The target is the sulfur relay protein DsrH from Rheinheimera, or possibly one domain of it: MILYQCTGQSTAASPRLLSLITPHDALLFRQDGVYQLLTDQQWPTSKLFALQQDINDRQLPCPPKVQLLSDAEWVELCQKAQQVLLC

The starting design is a 94-residue minibinder: MSKLSKKEEKEVEKETEELIKLFKEGVKKGLSNEEIIKRIMERLKGLPDYEEVLEAIGFEMLKKAVEILKKELGEEKAEEFRQIFVSVFMKVFN

Predicted complex (target, then binder):
């Protein structure tokens, strides 16, 4: 499993990055990346996460089909991943 | 995905074979993934316009390489290559 961390309001890599992501990989949205969850973007995996603090700090609604993580749960997710990459 | 031109198909085949060769050599020598990534990056940087090449045909290269490696070395090694290639892709565009 590769964990992709998205921190910006758009994917940093080209649109081709989404085609490289498998259903077994995970996307984690943190910082301003949580705004991407408000779009109609279809994601290549159902394993979608966001930091609870980043959602709360921006007063965003709870995105459907996204698991909100504490900082401790974020660390645990990173430890399970074979790689952690910024996107 | 749109269909590739005949020129692009030949480029995919050539570059895919080179990456598989580098991966197999690294595995045989017991190199770490980081060392294999460095060798692949050196190969790519030697190509003119490698960023445009990788963006245009990178997905097809990965797809073909995974299919070949799965048949030759099994699913575990094909997944290992996939993780290496994604790391290379992210280093080029990030």
């Amino acid at each position: 499993m590769i964990l992709y961390q998205c921190t910006g309001q758009s994917t940093a890599a080209s649109p081709r990055l989404l085609s490289l992501i498998t259903p077994h990989d995970a996307l984690l949205f943190r910082q301003d990346g949580v705004y991407q969850l408000l779009t109609d973007q279809q994601w290549p995996t159902s394993k979608l996460f966001a930091l609870q603090q980043d959602i709360n700090d921006r007063q965003l609604p709870c995105p459907p089909k996204v698991q909100l993580l504490s900082d401790a749960e974020w660390v645990e997710l990173c430890q399970k991943a074979q790689q952690v990459l910024l996107c | 995905m749109s269909k590739l031109s005949k020129k692009e198909e030949k480029e995919v085949e050539k570059e895919t074979e080179e990456l598989i060769k580098l991966f197999k050599e690294g595995v045989k020598k017991g190199l770490s993934n980081e060392e294999i990534i460095k060798r692949i990056m050196e190969r790519l940087k030697g190509l003119p316009d490698y960023e445009e090449v990788l963006e245009a045909i990178g997905f097809e290269m990965l797809k073909k390489a995974v299919e070949i490696l799965k048949k030759e070395l099994g699913e575990e090694k094909a997944e290992e290559f996939r993780q290496i290639f994604v790391s290379v892709f992210m280093k080029v565009f990030n």

The site on the target combines a helix bearing R16, L17, S19 and L20, strands bearing I2, Y4, Q83 and L86, and nearby loops. The binder starts out covering it mainly with helix 4, while F59 in its helix 3 rests on target S19. All structures and binding outcomes here are computer predictions, not measurements.

What happens when the binder takes E79→K, Q83→S and N94→Q?

Result: the variant ranks worse, with no reliable placement on the target. Binder Q83 originally packs against target I2 and hydrogen-bonds to target Q82 and Q83. Serine may be too short for that, but the charge reversal at 79, beside target Q82, or the longer tail residue could also matter.

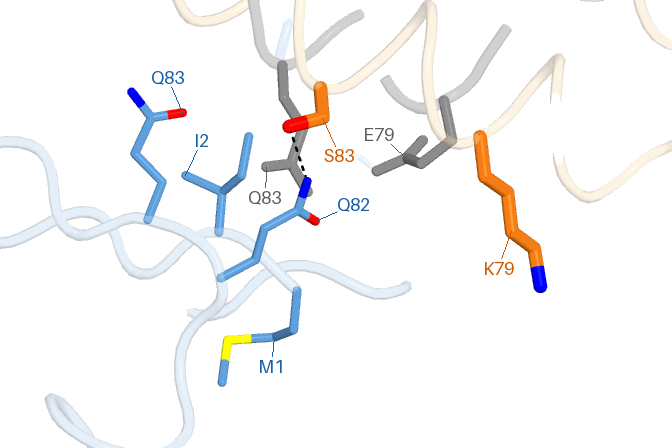
Q83→S and E79→K near target I2, Q82 and Q83, with old side chains gray, new ones orange and target residues blue. These views use one predicted model apiece and draw its polar contacts as dashes; the text follows the consensus of the predictions, so the two can differ.

How does the binder fare with M1→S, F89→L and N94→Q?

Result: it comes out ahead in the prediction and becomes the running best. Binder position 1 makes no lasting contact, and Q94 preserves the hydrogen bond to the target's L86 backbone. F89 lay against target R16 and L20; the smaller leucine only grazes L20, and binder F93 now meets R16. Repacking may help, though no replacement is tested alone.

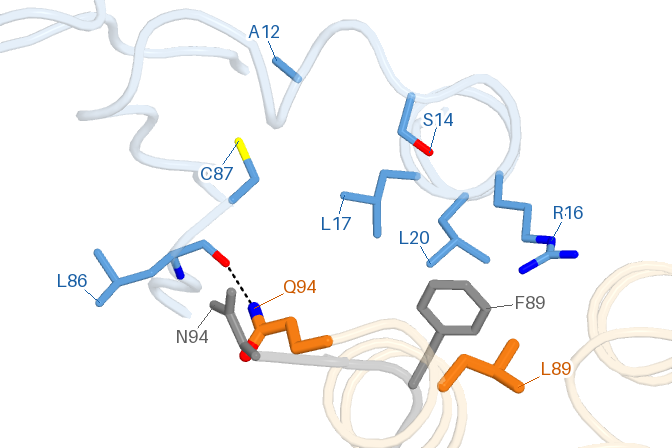
F89→L and N94→Q with target R16, L17, L20 and L86.

What does I84→T do in binder helix 4?

Result: predicted binding is essentially unchanged, so the running best stays. Isoleucine only brushes target Q83, and threonine makes no consistent contact, suggesting a peripheral position. Contacts around target R16 reshuffle without net benefit.

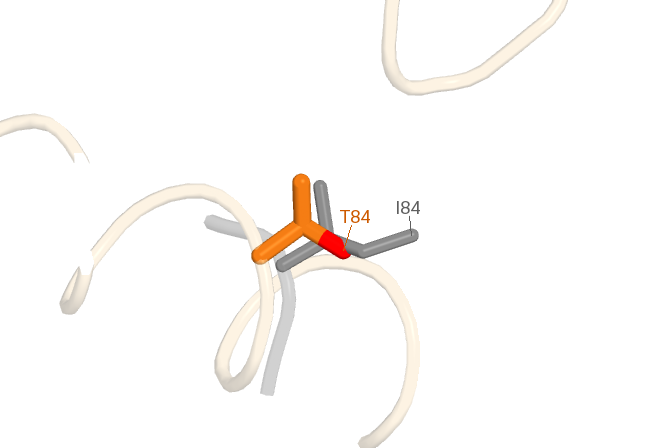
I84→T, with no target residue close enough to draw.

And L62→Y, in binder helix 3?

Result: the variant ranks about level and is not kept. Leucine skims target L20, whereas tyrosine packs against it and hydrogen-bonds to its backbone. Binder E55 and F93 stop packing on target R16, perhaps offsetting the gain.

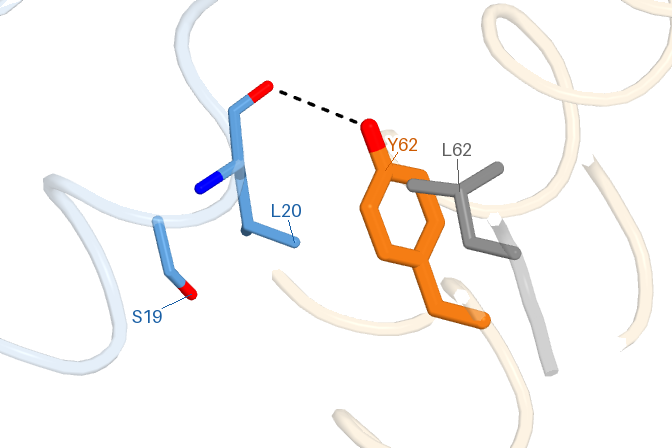
L62→Y beside target S19 and L20.

What follows from V86→D with F93→L?

Result: the pair falls far behind in the prediction, with no dependable pose. Binder V86 sits on target I2, and F93 covers target R16 and L20. Placing a charge against isoleucine is probably costly, though losing the aromatic ring may contribute.

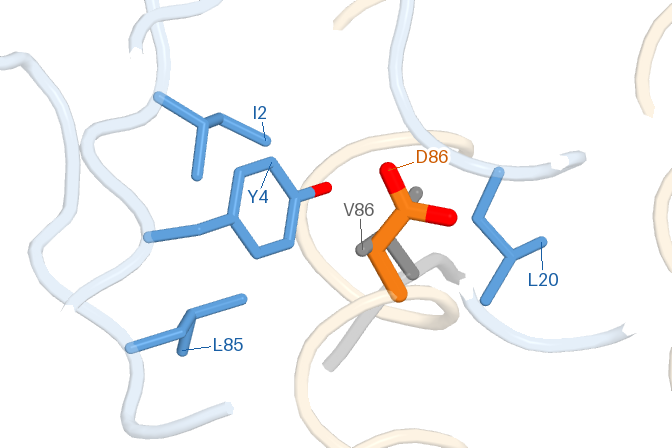
V86→D among target I2, Y4, L20 and L85.

How do E55→D and M90→E compare with the running best?

Result: they underperform badly in silico, leaving the docking uncertain. Binder E55 forms a salt bridge with target R16, which the shorter aspartate may struggle to reach. Binder M90 touches target L17 and C87, largely nonpolar company for a glutamate.

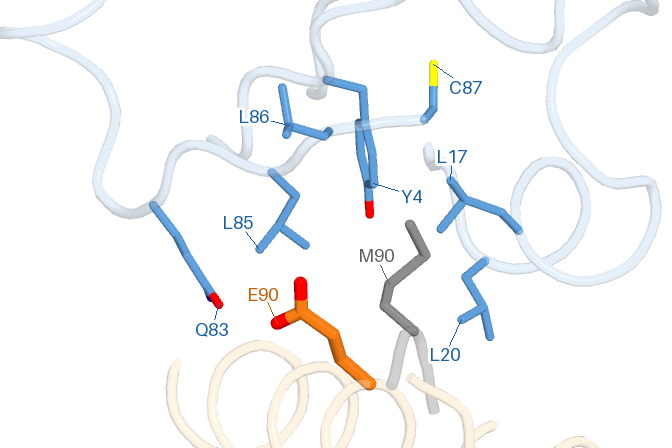
M90→E near target Y4, L17, L85 and C87.

What about F59→H, E79→Y and R82→Y?

Result: this is a much poorer predicted binder, without a trustworthy pose. In the running best, binder R82 lies along target I2 and T22 and pairs with target D25, a salt bridge tyrosine cannot make. Histidine also makes the contact with target S19 more polar, while binder position 79 starts with only glancing contacts.

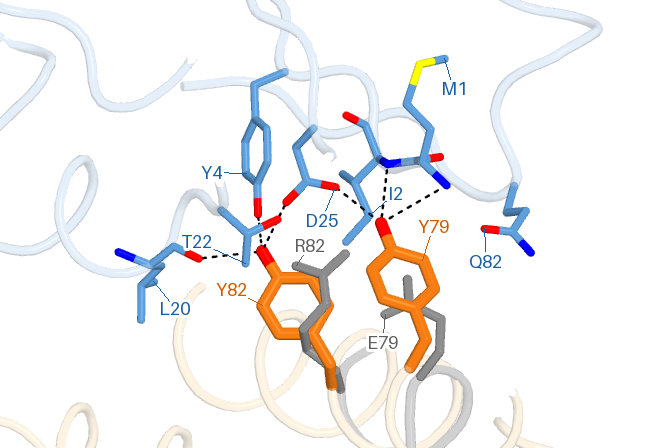
R82→Y and E79→Y near target M1, I2, T22 and D25.

What if E79→Y and R82→Y come with I84→L instead?

Result: predicted binding is sharply reduced, and no convincing complex forms. Binder F59 is intact and position 84 is peripheral, so suspicion falls on the tyrosines. Losing the salt bridge to target D25 is plausible, but the two cannot be separated.

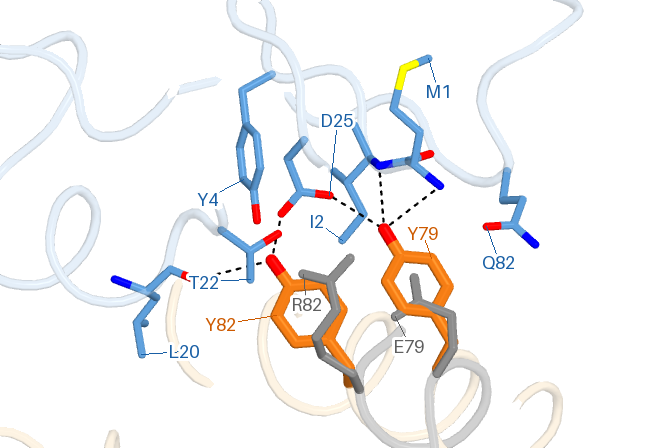
R82→Y and E79→Y with target I2, T22, D25 and Q82.

Where do V86→F and Q94→M leave the binder?

Result: it ranks far worse, and its position is unresolved. Phenylalanine is nonpolar like valine but may be too bulky against target I2. Methionine, meanwhile, removes the amide from the binder residue that hydrogen-bonds to the target's L86 backbone.

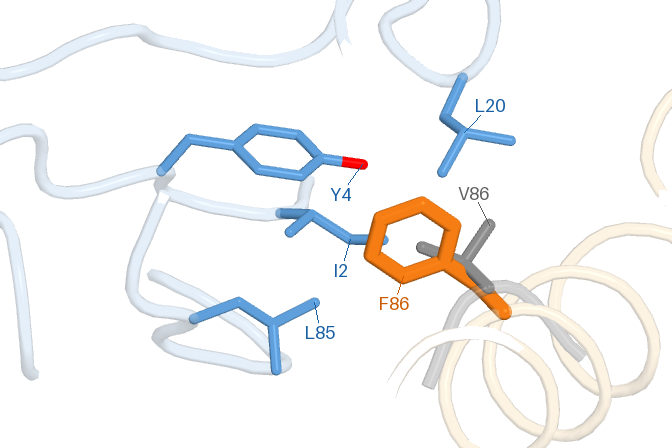
V86→F, laid onto the earlier design's pose, near target I2, Y4, L20 and L85.

What does the binder's Q83→V do alone?

Result: the variant outperforms the running best in silico and replaces it. Valine gives up glutamine's hydrogen bonds to target Q82 and Q83 but still packs against both and against target I2. Binder S87 gains a hydrogen bond to target Q83, and binder M90 reaches target L85. Compact nonpolar packing seems to matter more here than the original polar bonds.

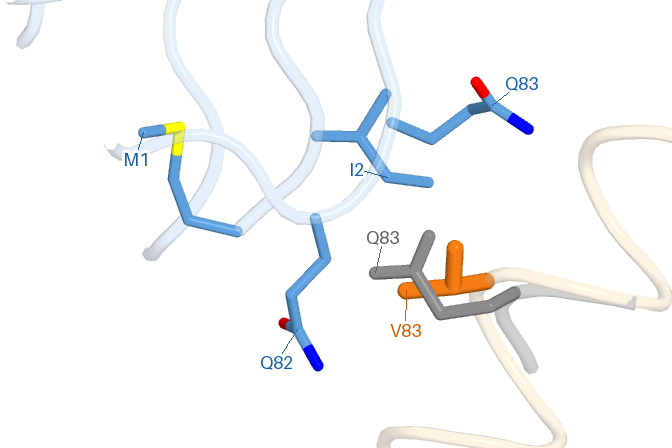
Q83→V against target M1, I2, Q82 and Q83.

How do V83→P and L89→M fare?

Result: they come out far behind in the prediction, with no settled pose. Proline lacks the backbone NH a helix needs, so it may distort binder helix 4 where it meets target I2, Q82 and Q83. Any effect of methionine replacing the leucine on target L20 is hidden.

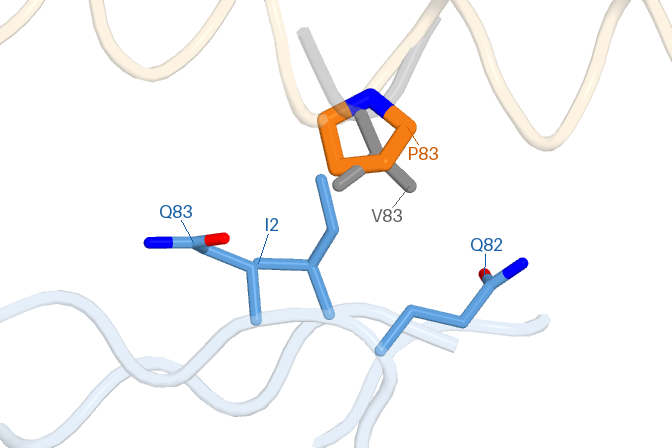
V83→P near target I2, Q82 and Q83.

What comes of I37→V, R82→K and V83→A?

Result: the variant is a far poorer predicted binder and cannot be reliably placed. Lysine keeps the charge facing target D25 but lacks arginine's broad hydrogen-bonding tip. Alanine offers target I2 less surface, and binder I37 is only marginally in touch with target Q83. These modest trims may add up.

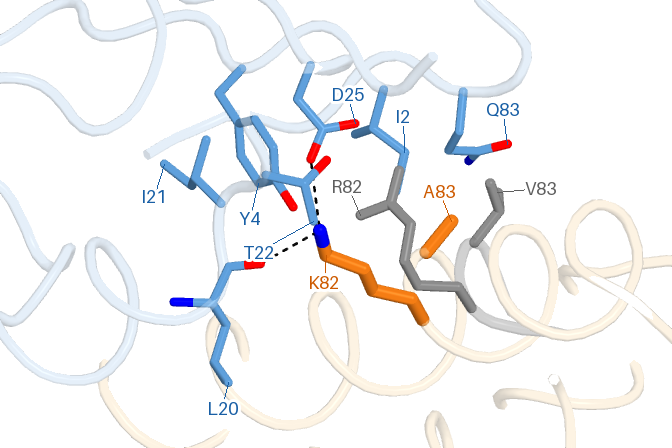
R82→K and V83→A near target I2, T22, D25 and Q83.

What is the effect of S87→K in the binder?

Result: predicted binding is reduced. Serine hydrogen-bonds to target Q83, whereas lysine merely lies against it. Binder L89 also loses target L20, and binder M90 loses target L85, suggesting that the long side chain disturbs the seating of helix 4.

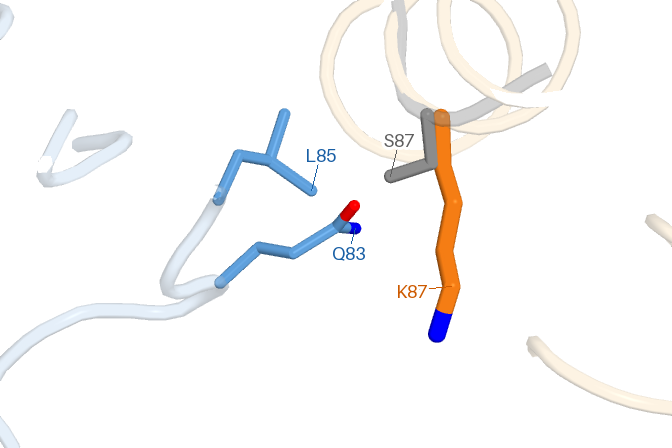
S87→K beside target Q83 and L85.

How does the combination F59→A, E79→Y and V83→D rank?

Result: it ranks much worse, with no credible docking. Aspartate brings a charge to the position against target I2, and alanine removes the ring on target S19. Binder E79, which by now hydrogen-bonds to the target's M1 backbone despite sitting near the like-charged D25, is lost too. Any of these could contribute.

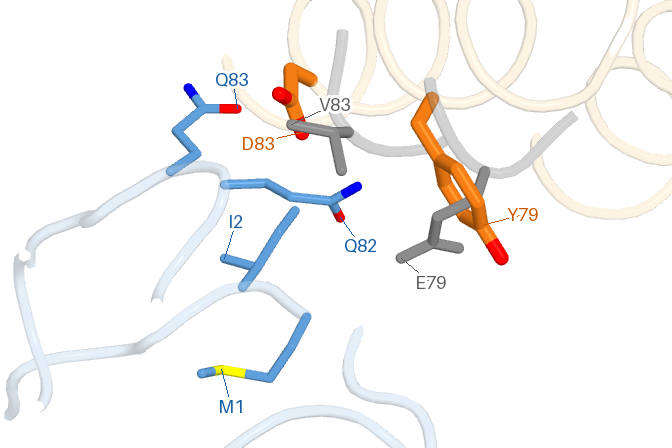
V83→D and E79→Y near target M1, I2, Q82 and Q83.

What happens with F23→M and F59→V?

Result: the variant comes out far ahead in the prediction and becomes the running best. Binder position 23 has no stable target contact either way. Where F59 rested on target S19, valine packs against target R16 and L20. Binder E55 adds a hydrogen bond to target S14 and packing on L17, and binder A56 meets R16, although L89 and F93 lose contacts. A smaller side chain may let helix 3 settle closer, but an indirect contribution from M23 remains possible.

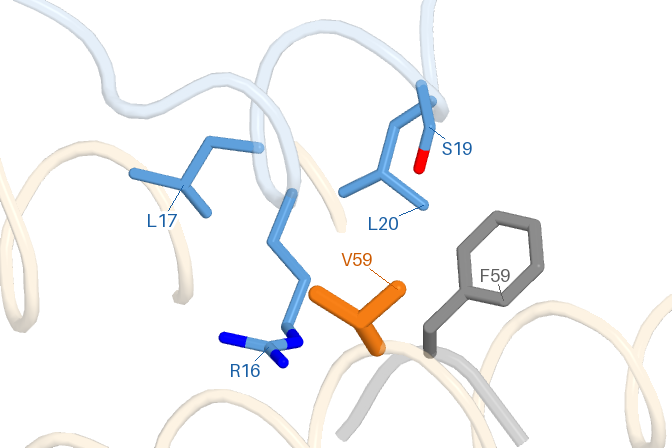
F59→V against target R16, L17, S19 and L20.

What does E55→Q do to the binder?

Result: it underperforms by a wide margin in silico and is dropped. Glutamine is about glutamate's size but neutral. The salt bridge to target R16, hydrogen bond to S14 and packing on L17 vanish, leaving a faint touch on R16. Binder A56 and V59 lose their packing too, so the charge appears to anchor helix 3.

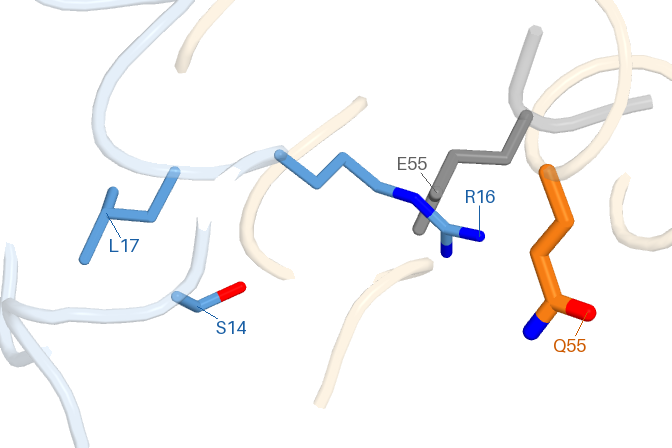
E55→Q near target S14, R16 and L17.

The best design overall carries M1→S, F23→M, F59→V, Q83→V, F89→L and N94→Q, and ranks far better than the start, with a confidently predicted interface: SSKLSKKEEKEVEKETEELIKLMKEGVKKGLSNEEIIKRIMERLKGLPDYEEVLEAIGVEMLKKAVEILKKELGEEKAEEFRVIFVSVLMKVFQ

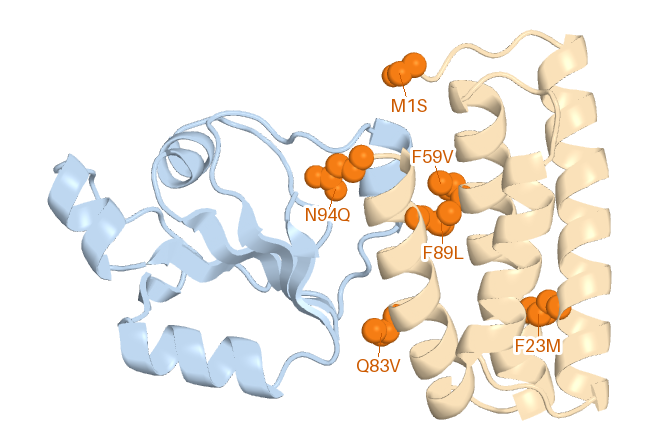
The final complex, with the target pale blue, the binder pale orange and side chains that differ from the start as orange spheres.

The predictions favor a nonpolar center bordered by specific polar contacts. In binder helix 3, they favor glutamate at 55 to pair with target R16, and a compact side chain such as valine at 59 against R16 and L20. Binder L62 and K63 complete that side by meeting target L20 and S19.

In helix 4, the favored pattern is valine at 83 and 86 over target I2, methionine at 90 against target Y4, A13, L17 and L85, and a small hydrogen-bonding serine at 87 for target Q83. At the edges, binder R82 pairs with target D25, and binder Q94 bonds to the target's L86 backbone.

Single replacements argue against neutralizing binder position 55 or putting lysine at 87, while extra contacts from tyrosine at 62 bring no predicted gain. Less certainly, because they come from combined replacements, the predictions disfavor acids at 83, 86 or 90, proline at 83, a bulky ring at 86, and giving up the arginine at 82.